# Fitting a helical minibinder to a PqqD family protein

A site that mixes oily and polar groups poses a double problem: a binder must cover the hydrophobic surface without stranding charged or hydrogen-bonding groups away from water. The target here, a PqqD family protein from Pseudooceanicola, presents such a site, with aliphatic, aromatic and charged side chains spread over helices, strands and loops.

Target sequence: MPYARSVAGYDLEAHSGGLILRARSGSTEHRLDRVSGLVYTFCDGRTSNCEIAGYLAMILGDAAPGPREMDRIITRLSLLGLVEVQPSASAA

The starting design is a 68-residue minibinder that meets the site with two helices.

Starting sequence: SNRREARMHLARVRAAFRRLKAAIEAGASPAAIEAALDDLIAEVRKLLRYLDEVEREERREERRRRRR

Predicted starting complex, target first:
Amino acid sequence: MPYARSVAGYDLEAHSGGLILRARSGSTEHRLDRVSGLVYTFCDGRTSNCEIAGYLAMILGDAAPGPREMDRIITRLSLLGLVEVQPSASAA
Amino acid sequence: SNRREARMHLARVRAAFRRLKAAIEAGASPAAIEAALDDLIAEVRKLLRYLDEVEREERREERRRRRR
Repeated sequence: MPYARSVAGYDLEAHSGGLILRARSGSTEHRLDRVSGLVYTFCDGRTSNCEIAGYLAMILGDAAPGPREMDRIITRLSLLGLVEVQPSASAA
Repeated sequence: SNRREARMHLARVRAAFRRLKAAIEAGASPAAIEAALDDLIAEVRKLLRYLDEVEREERREERRRRRR
């Protein structure tokens, strides 16, 4: 199962629909909705995308991302440079 | 500010998540794993309530600007 790891170097801020990630260097900022923000938070390189979806289902119930939505979220986070996708878990 | 408080909530969620993962990896009792999961759920719910409050604050501020 694929794994994702959050890229370091962002400051986090709330906004009306979720989270803003501001790069500590430069002027880059990304706005994430609540679900994408939680996915980003759980991307520790040691929890598979499937496991993250399972935790979110327990926390969010019907609002949790299904498998296709989870894939779309991870893909978008990766394209934005916010996570690095890996085929296996990171070492501790 | 929103930055400081958001960082606090996210740090708490991350810490609860790390504790859950550490308990599973250590082979902790089912009761200990369940407690760690409950803590994570509680911290995520606190974060979501904070985001709701930020949204309410933004709506109040928007209404005040219109009335000026």

All structures and outcomes below are computed predictions, plausible but untested by experiment. Each trial mutates the baseline, meaning the best design so far, and is judged against it.

## 1. Position 48

Changing L to F at position 48 seems to help predicted binding. The leucine, on the binder's second helix, touches only target R34, whereas phenylalanine also reaches target L38 and L60. The larger ring probably covers more hydrophobic surface, outweighing the loss of a salt bridge between binder E55 and target R34. Binder K21 and I24 also gain contact with target Y55. F48 enters the baseline.

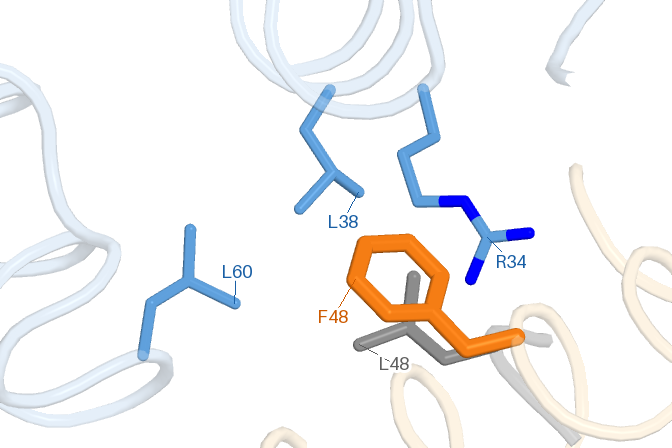
L to F at position 48, with the old side chain in gray, the new one in orange and target R34, L38 and L60 in blue. Throughout, dashed lines are the polar contacts of just the one model drawn; the text counts only contacts that most of the models share.

## 2. Positions 13, 17 and 40

Combining V to A at position 13, F to L at position 17 and L to F at position 40 is predicted to be severely detrimental to binding. On the first helix, binder A13 loses target F42, while binder L17 keeps F42 but loses target T47 and Y55. Binder F40 reaches no new partner. Thinner hydrophobic packing is a likely cause, and the baseline stands.

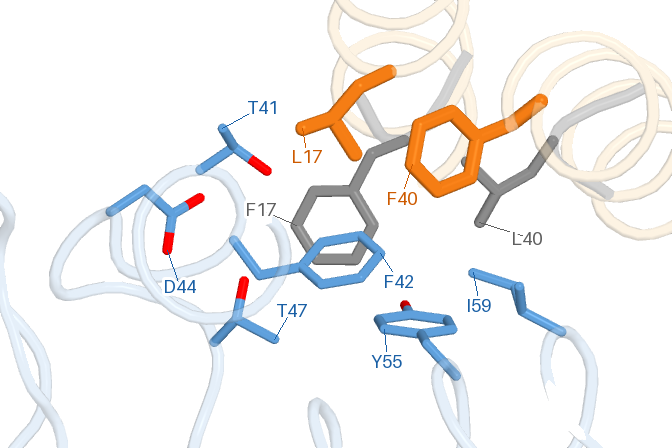
F to L at position 17 and L to F at position 40, near target F42, T47, Y55 and I59.

## 3. Positions 10 and 44

With L to M at position 10 and V to I at position 44, modelled binding deteriorates. Binder M10 keeps target L12 and L19 and adds target T41, and binder I44 still meets target L38 and I59. However, binder V13 leaves target F42. The longer side chains may disturb the seating of the helices, and neither is kept.

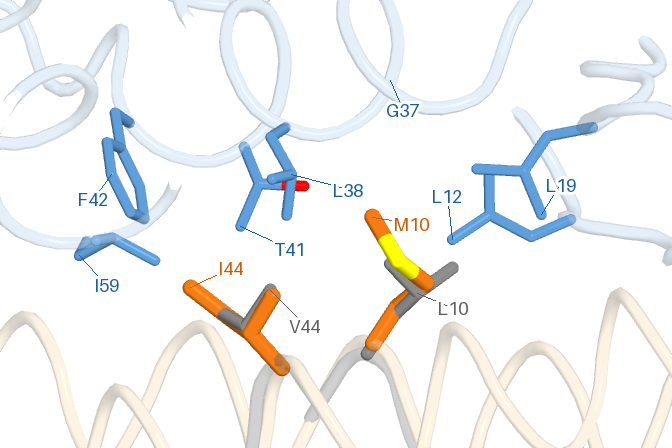
L to M at position 10 and V to I at position 44, with target L12, L19, L38, T41 and I59.

## 4. Positions 21 and 41

Here K to R at position 21 and I to T at position 41 raise predicted binding. The lysine, on the first helix, hydrogen-bonds to target T47 and the backbone of target R46. Arginine bonds to target T47 and Y55 and forms a salt bridge with target E51, its broad guanidinium group serving several partners at once. Binder T41 touches target I59, as isoleucine does. Their contributions cannot be separated, and both mutations are carried forward.

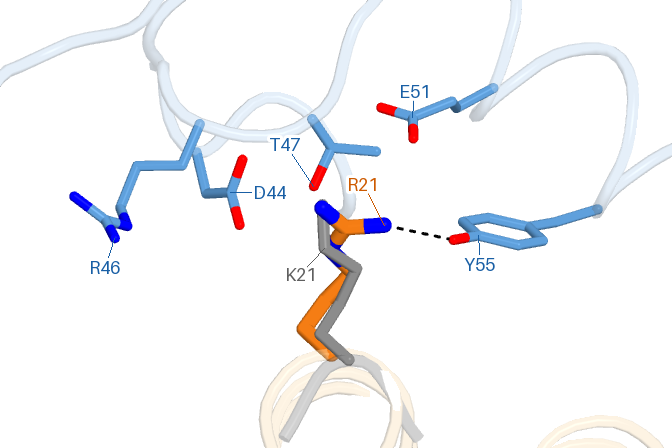
K to R at position 21, among target R46, T47, E51 and Y55.

## 5. Positions 7, 17 and 50

Introduced together, R to Q at position 7, F to H at position 17 and Y to F at position 50 compromise computed affinity. Binder Q7 loses arginine's salt bridge to target D11. Binder H17 hydrogen-bonds to target T47, while binder R21 loses its bonds to target T47 and Y55. Binder F50 stays against target A14. A polar ring may be a poor neighbor for target F42, though the lost charge could also matter. The set is dropped.

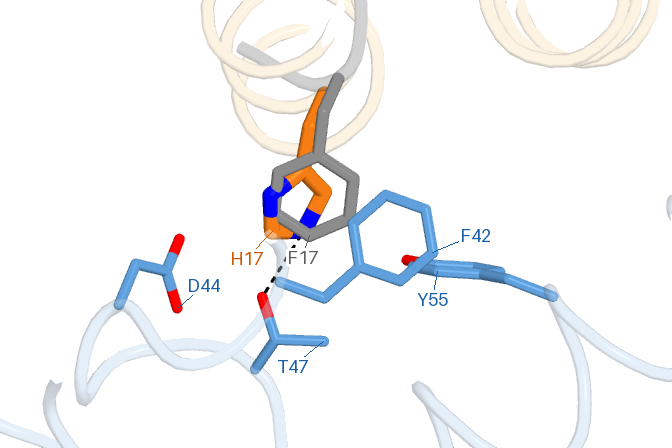
F to H at position 17, beside target F42, D44, T47 and Y55.

## 6. Positions 21, 51 and 58

Changing R to T at position 21, L to Y at position 51 and E to Y at position 58 seems to do little to predicted binding. Binder T21 only grazes target T47, and binder Y58 rests on target S16 without glutamate's hydrogen bonds. Binder Y51 retains target A14, G18 and R34. Renewed contact between binder V13 and target F42 may offset the polar losses, or those bonds may be worth little. The baseline is unchanged.

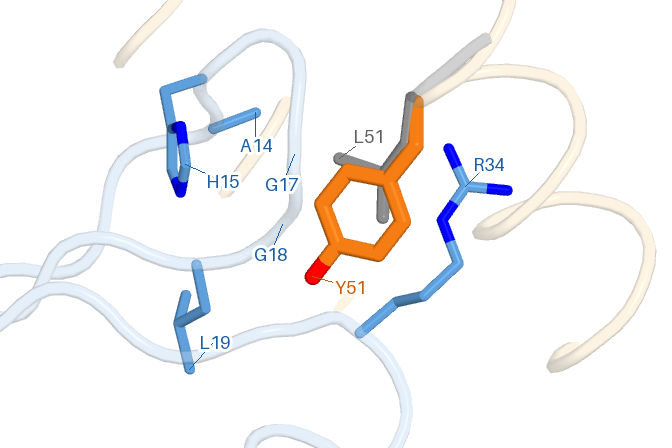
L to Y at position 51, near target A14, G18 and R34.

## 7. Positions 14 and 37

For modelled binding, R to E at position 14 with L to I at position 37 is roughly neutral. Binder E14 keeps only a trace of arginine's contact with target T41, and binder I37 still meets target M58. Tolerance of a charge reversal suggests that position 14 contributes little. Neither mutation is adopted.

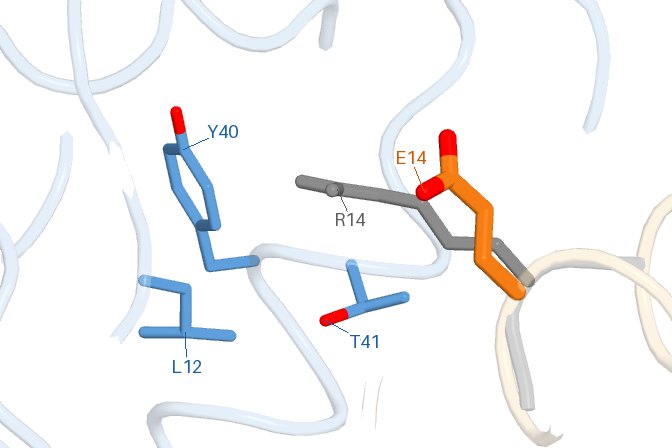
R to E at position 14, with target L12, Y40 and T41.

## 8. Position 17

With F to M at position 17, predicted binding falls below the baseline. Methionine meets the same target residues, F42, T47 and Y55, but a flexible chain probably fits them less well than a flat, nonpolar ring. Nearby, binder R21 trades target E51 for D44 and loses its hydrogen bond to target Y55. This single mutation gives direct support for keeping F17.

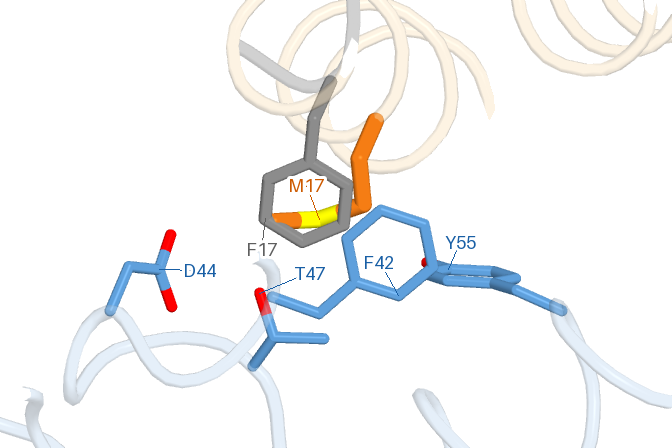
F to M at position 17, among target F42, T47 and Y55.

## 9. Positions 6, 50 and 59

Here A to L at position 6, Y to F at position 50 and R to E at position 59 raise computed binding. Early in the first helix, alanine touches target E13 and A14, whereas leucine spans target strand residues L12, E13 and L19. Binder F50 only brushes target A14, and position 59 has no lasting contact before or after. Better coverage of the strand leucines is a plausible reason, but the trial does not isolate it. All three mutations join the baseline.

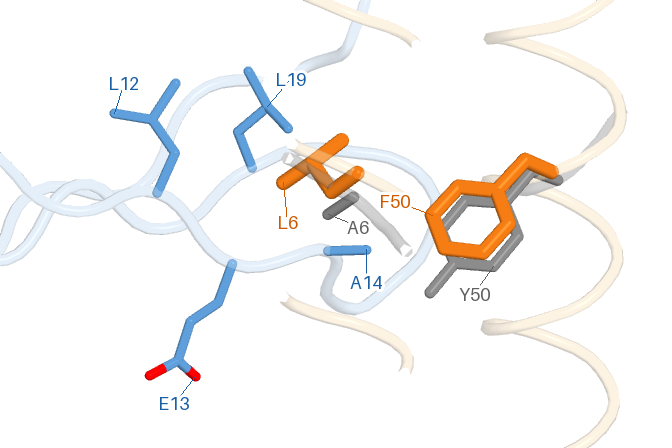
A to L at position 6 and Y to F at position 50, with target L12, E13, A14 and L19.

## 10. Positions 40 and 52

Introduced into the second helix, L to F at position 40 and D to E at position 52 weaken predicted affinity. Binder F40 keeps target F42 and I59, and binder E52 keeps the salt bridge to target R34. Binder R21, however, shifts from target E51 to D44, close to the positive charge of target R46. The added bulk may alter the fit, and both mutations are discarded.

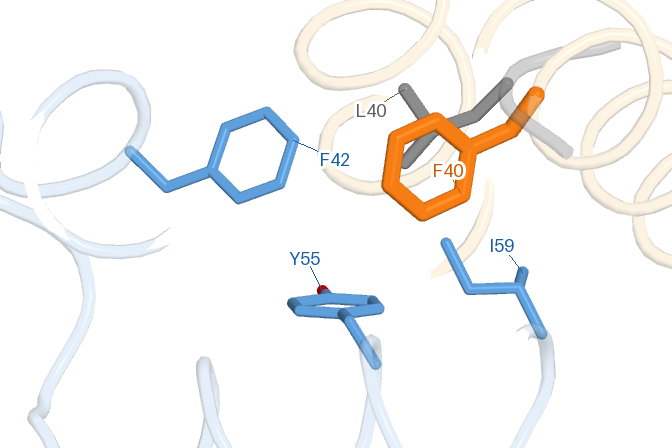
L to F at position 40, beside target F42, Y55 and I59.

## 11. Positions 40 and 51

Changing L to A at position 40 and L to V at position 51 seems to hurt modelled binding. Binder A40 retains target I59 but cannot reach F42. Binder V51 touches target G17 and G18, giving up A14 and R34. The shorter side chains probably leave gaps that new contacts from binder N2 and R3 do not repay. Both leucines stay.

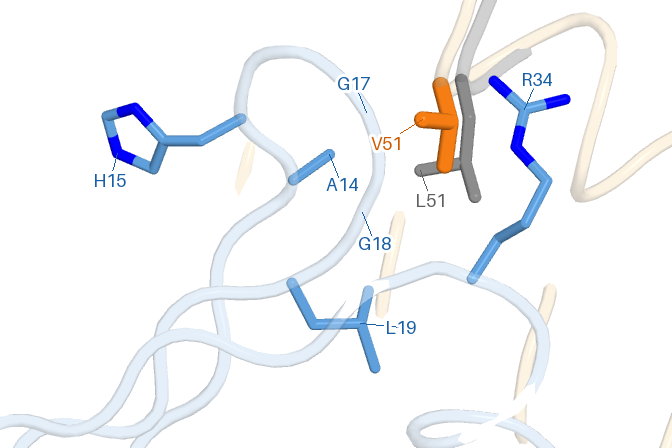
L to V at position 51, near target A14, G17, G18 and R34.

## 12. Positions 6, 40 and 47

For binding to the target, L to F at positions 6, 40 and 47 is predicted to be detrimental. Binder F6 adds target A14, binder F47 settles against target L38, and binder F40 keeps leucine's partners. As in trial 10, binder R21 leaves target E51 and approaches target R46. More contact need not mean a better fit, and the baseline is retained.

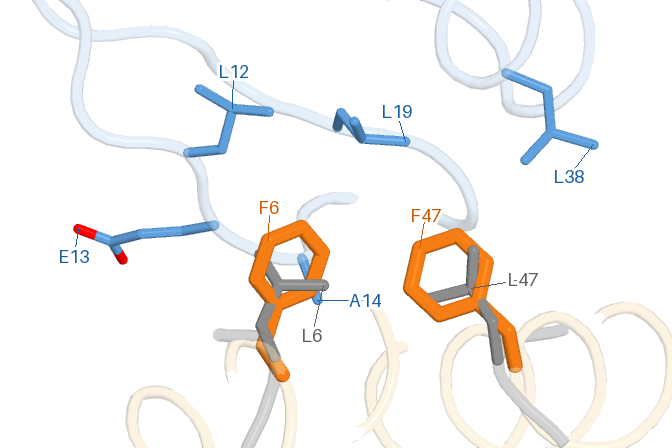
L to F at positions 6 and 47, with target L12, E13, A14, L19 and L38.

## 13. Positions 14 and 40

With R to N at position 14 and L to Q at position 40, computed binding deteriorates. Binder N14 scarcely reaches target T41 and F42, while binder Q40 keeps target I59 but loses F42. Binder R3 and R21 also lose their salt bridges to target E13 and E51, respectively. Given trial 7, the likelier cause is the polar amide at position 40, amid hydrophobic neighbors. Neither mutation is kept.

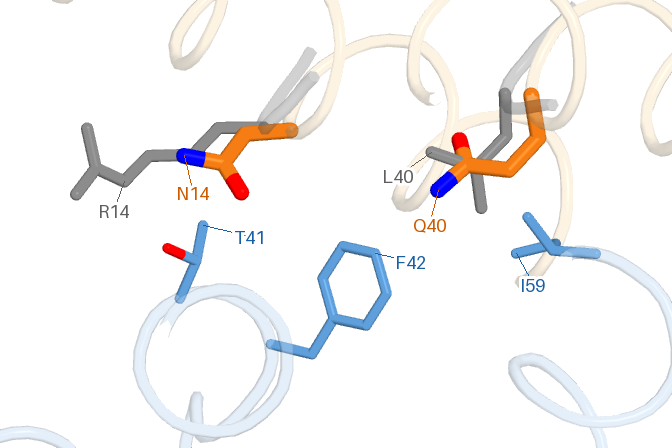
L to Q at position 40 and R to N at position 14, near target T41, F42 and I59.

## 14. Position 20

Here L to M at position 20 keeps predicted binding about steady. Both side chains extend from the first helix to target Y55, which apparently accepts either nonpolar shape. L20 remains in the baseline.

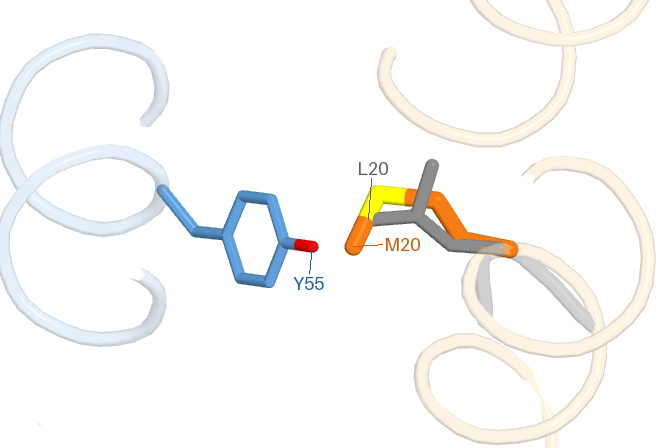
L to M at position 20, beside target Y55.

## 15. Positions 24, 54 and 58

Introduced together, I to M at position 24, V to W at position 54 and E to N at position 58 reduce expected affinity. Binder M24 largely leaves target Y55. Binder W54 meets target H15 and S16 in place of A14, and binder N58 bonds to target S16 but loses H15. Binder L51 and E55 also lose contacts here, suggesting that tryptophan crowds the target loop. The set is dropped.

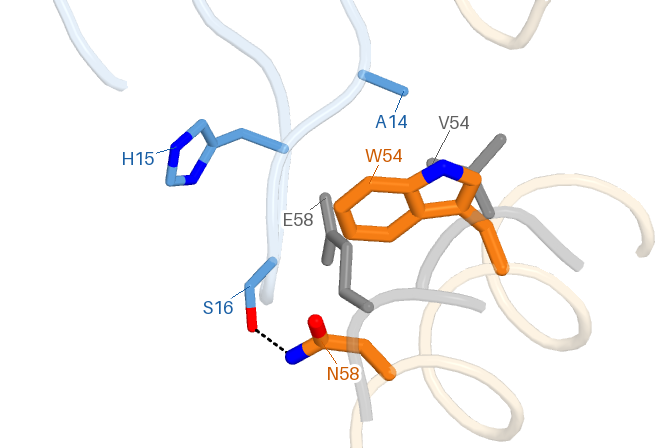
E to N at position 58 and V to W at position 54, with target A14, H15 and S16.

## 16. Position 6

Changing L to K at position 6 seems to hurt predicted binding. Lysine touches only target A14, abandoning L12, E13 and L19, and forms no salt bridge with that glutamate. Its charge probably suits the two target leucines poorly. L6 stays, and this isolated change supports a hydrophobic role for it.

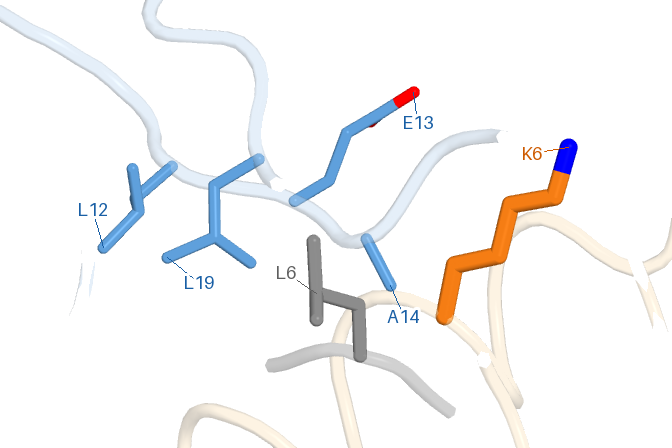
L to K at position 6, near target L12, E13, A14 and L19.

## 17. Position 21

For modelled binding, R to N at position 21 is about neutral. Asparagine preserves the hydrogen bonds to target T47 and Y55 but loses the salt bridge to target E51. That bridge therefore seems dispensable, perhaps because pairing charges barely repays the cost of taking them from water. R21 is retained.

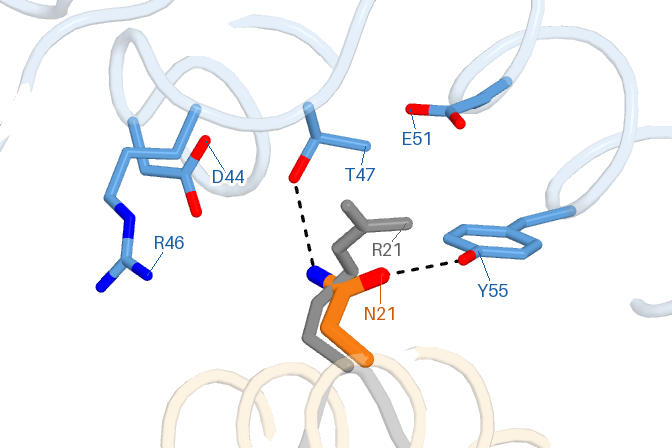
R to N at position 21, among target T47, E51 and Y55.

## 18. Position 14

With R to G at position 14, predicted binding holds roughly steady. Removing this first-helix side chain ends its contact with target T41, which appears to matter little, in agreement with trial 7. The baseline stands.

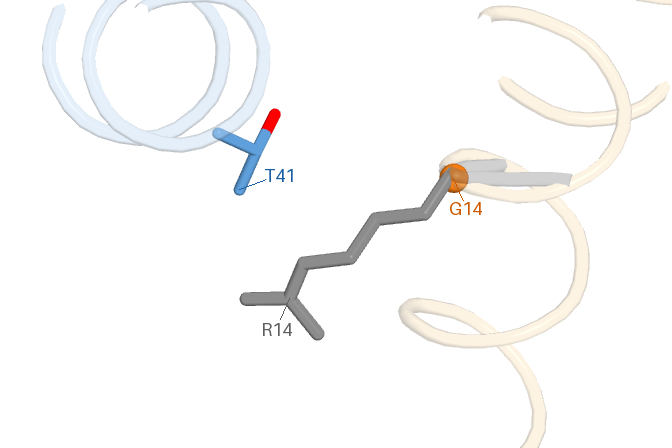
R to G at position 14, beside target T41.

## What the target asks of a binder

The best design is the one from trial 9, predicted to bind far better than the start, with a confidently modelled interface. It carries the new residues L6, R21, T41, F48, F50 and E59.

Final sequence: SNRRELRMHLARVRAAFRRLRAAIEAGASPAAIEAALDDLTAEVRKLFRFLDEVEREEEREERRRRRR

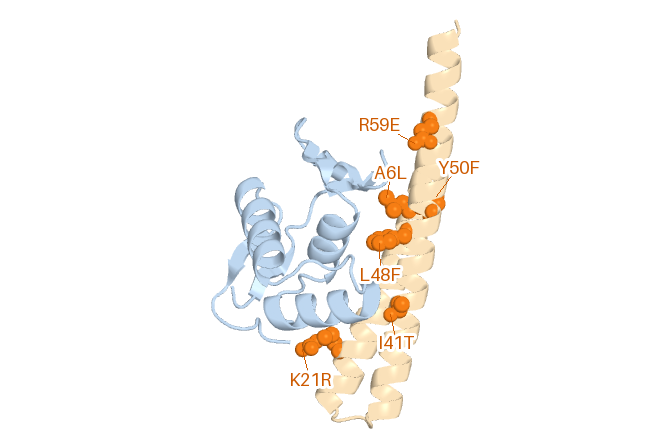
The final complex, with the target in pale blue, the binder in pale orange and side chains that differ from the start as orange spheres.

The predictions favor a hydrophobic face with carefully sized side chains. Phenylalanine suits binder position 17, against target F42, T47 and Y55, and position 48, against target R34, L38 and L60. Leucine suits position 6, over the target's strands, and position 40, against target F42 and I59. Every replacement at position 40 fares worse, although each comes with other mutations.

Around this core, the predictions are more permissive. Binder position 21 accepts arginine or asparagine as a partner for target T47 and Y55, position 20 accepts leucine or methionine, and position 14 needs no side chain. They disfavor replacing the phenylalanine at position 17 or placing lysine at position 6. Less certainly, they also disfavor a small, polar or aromatic residue at position 40 and a bulky one at position 54, beside the target's loop.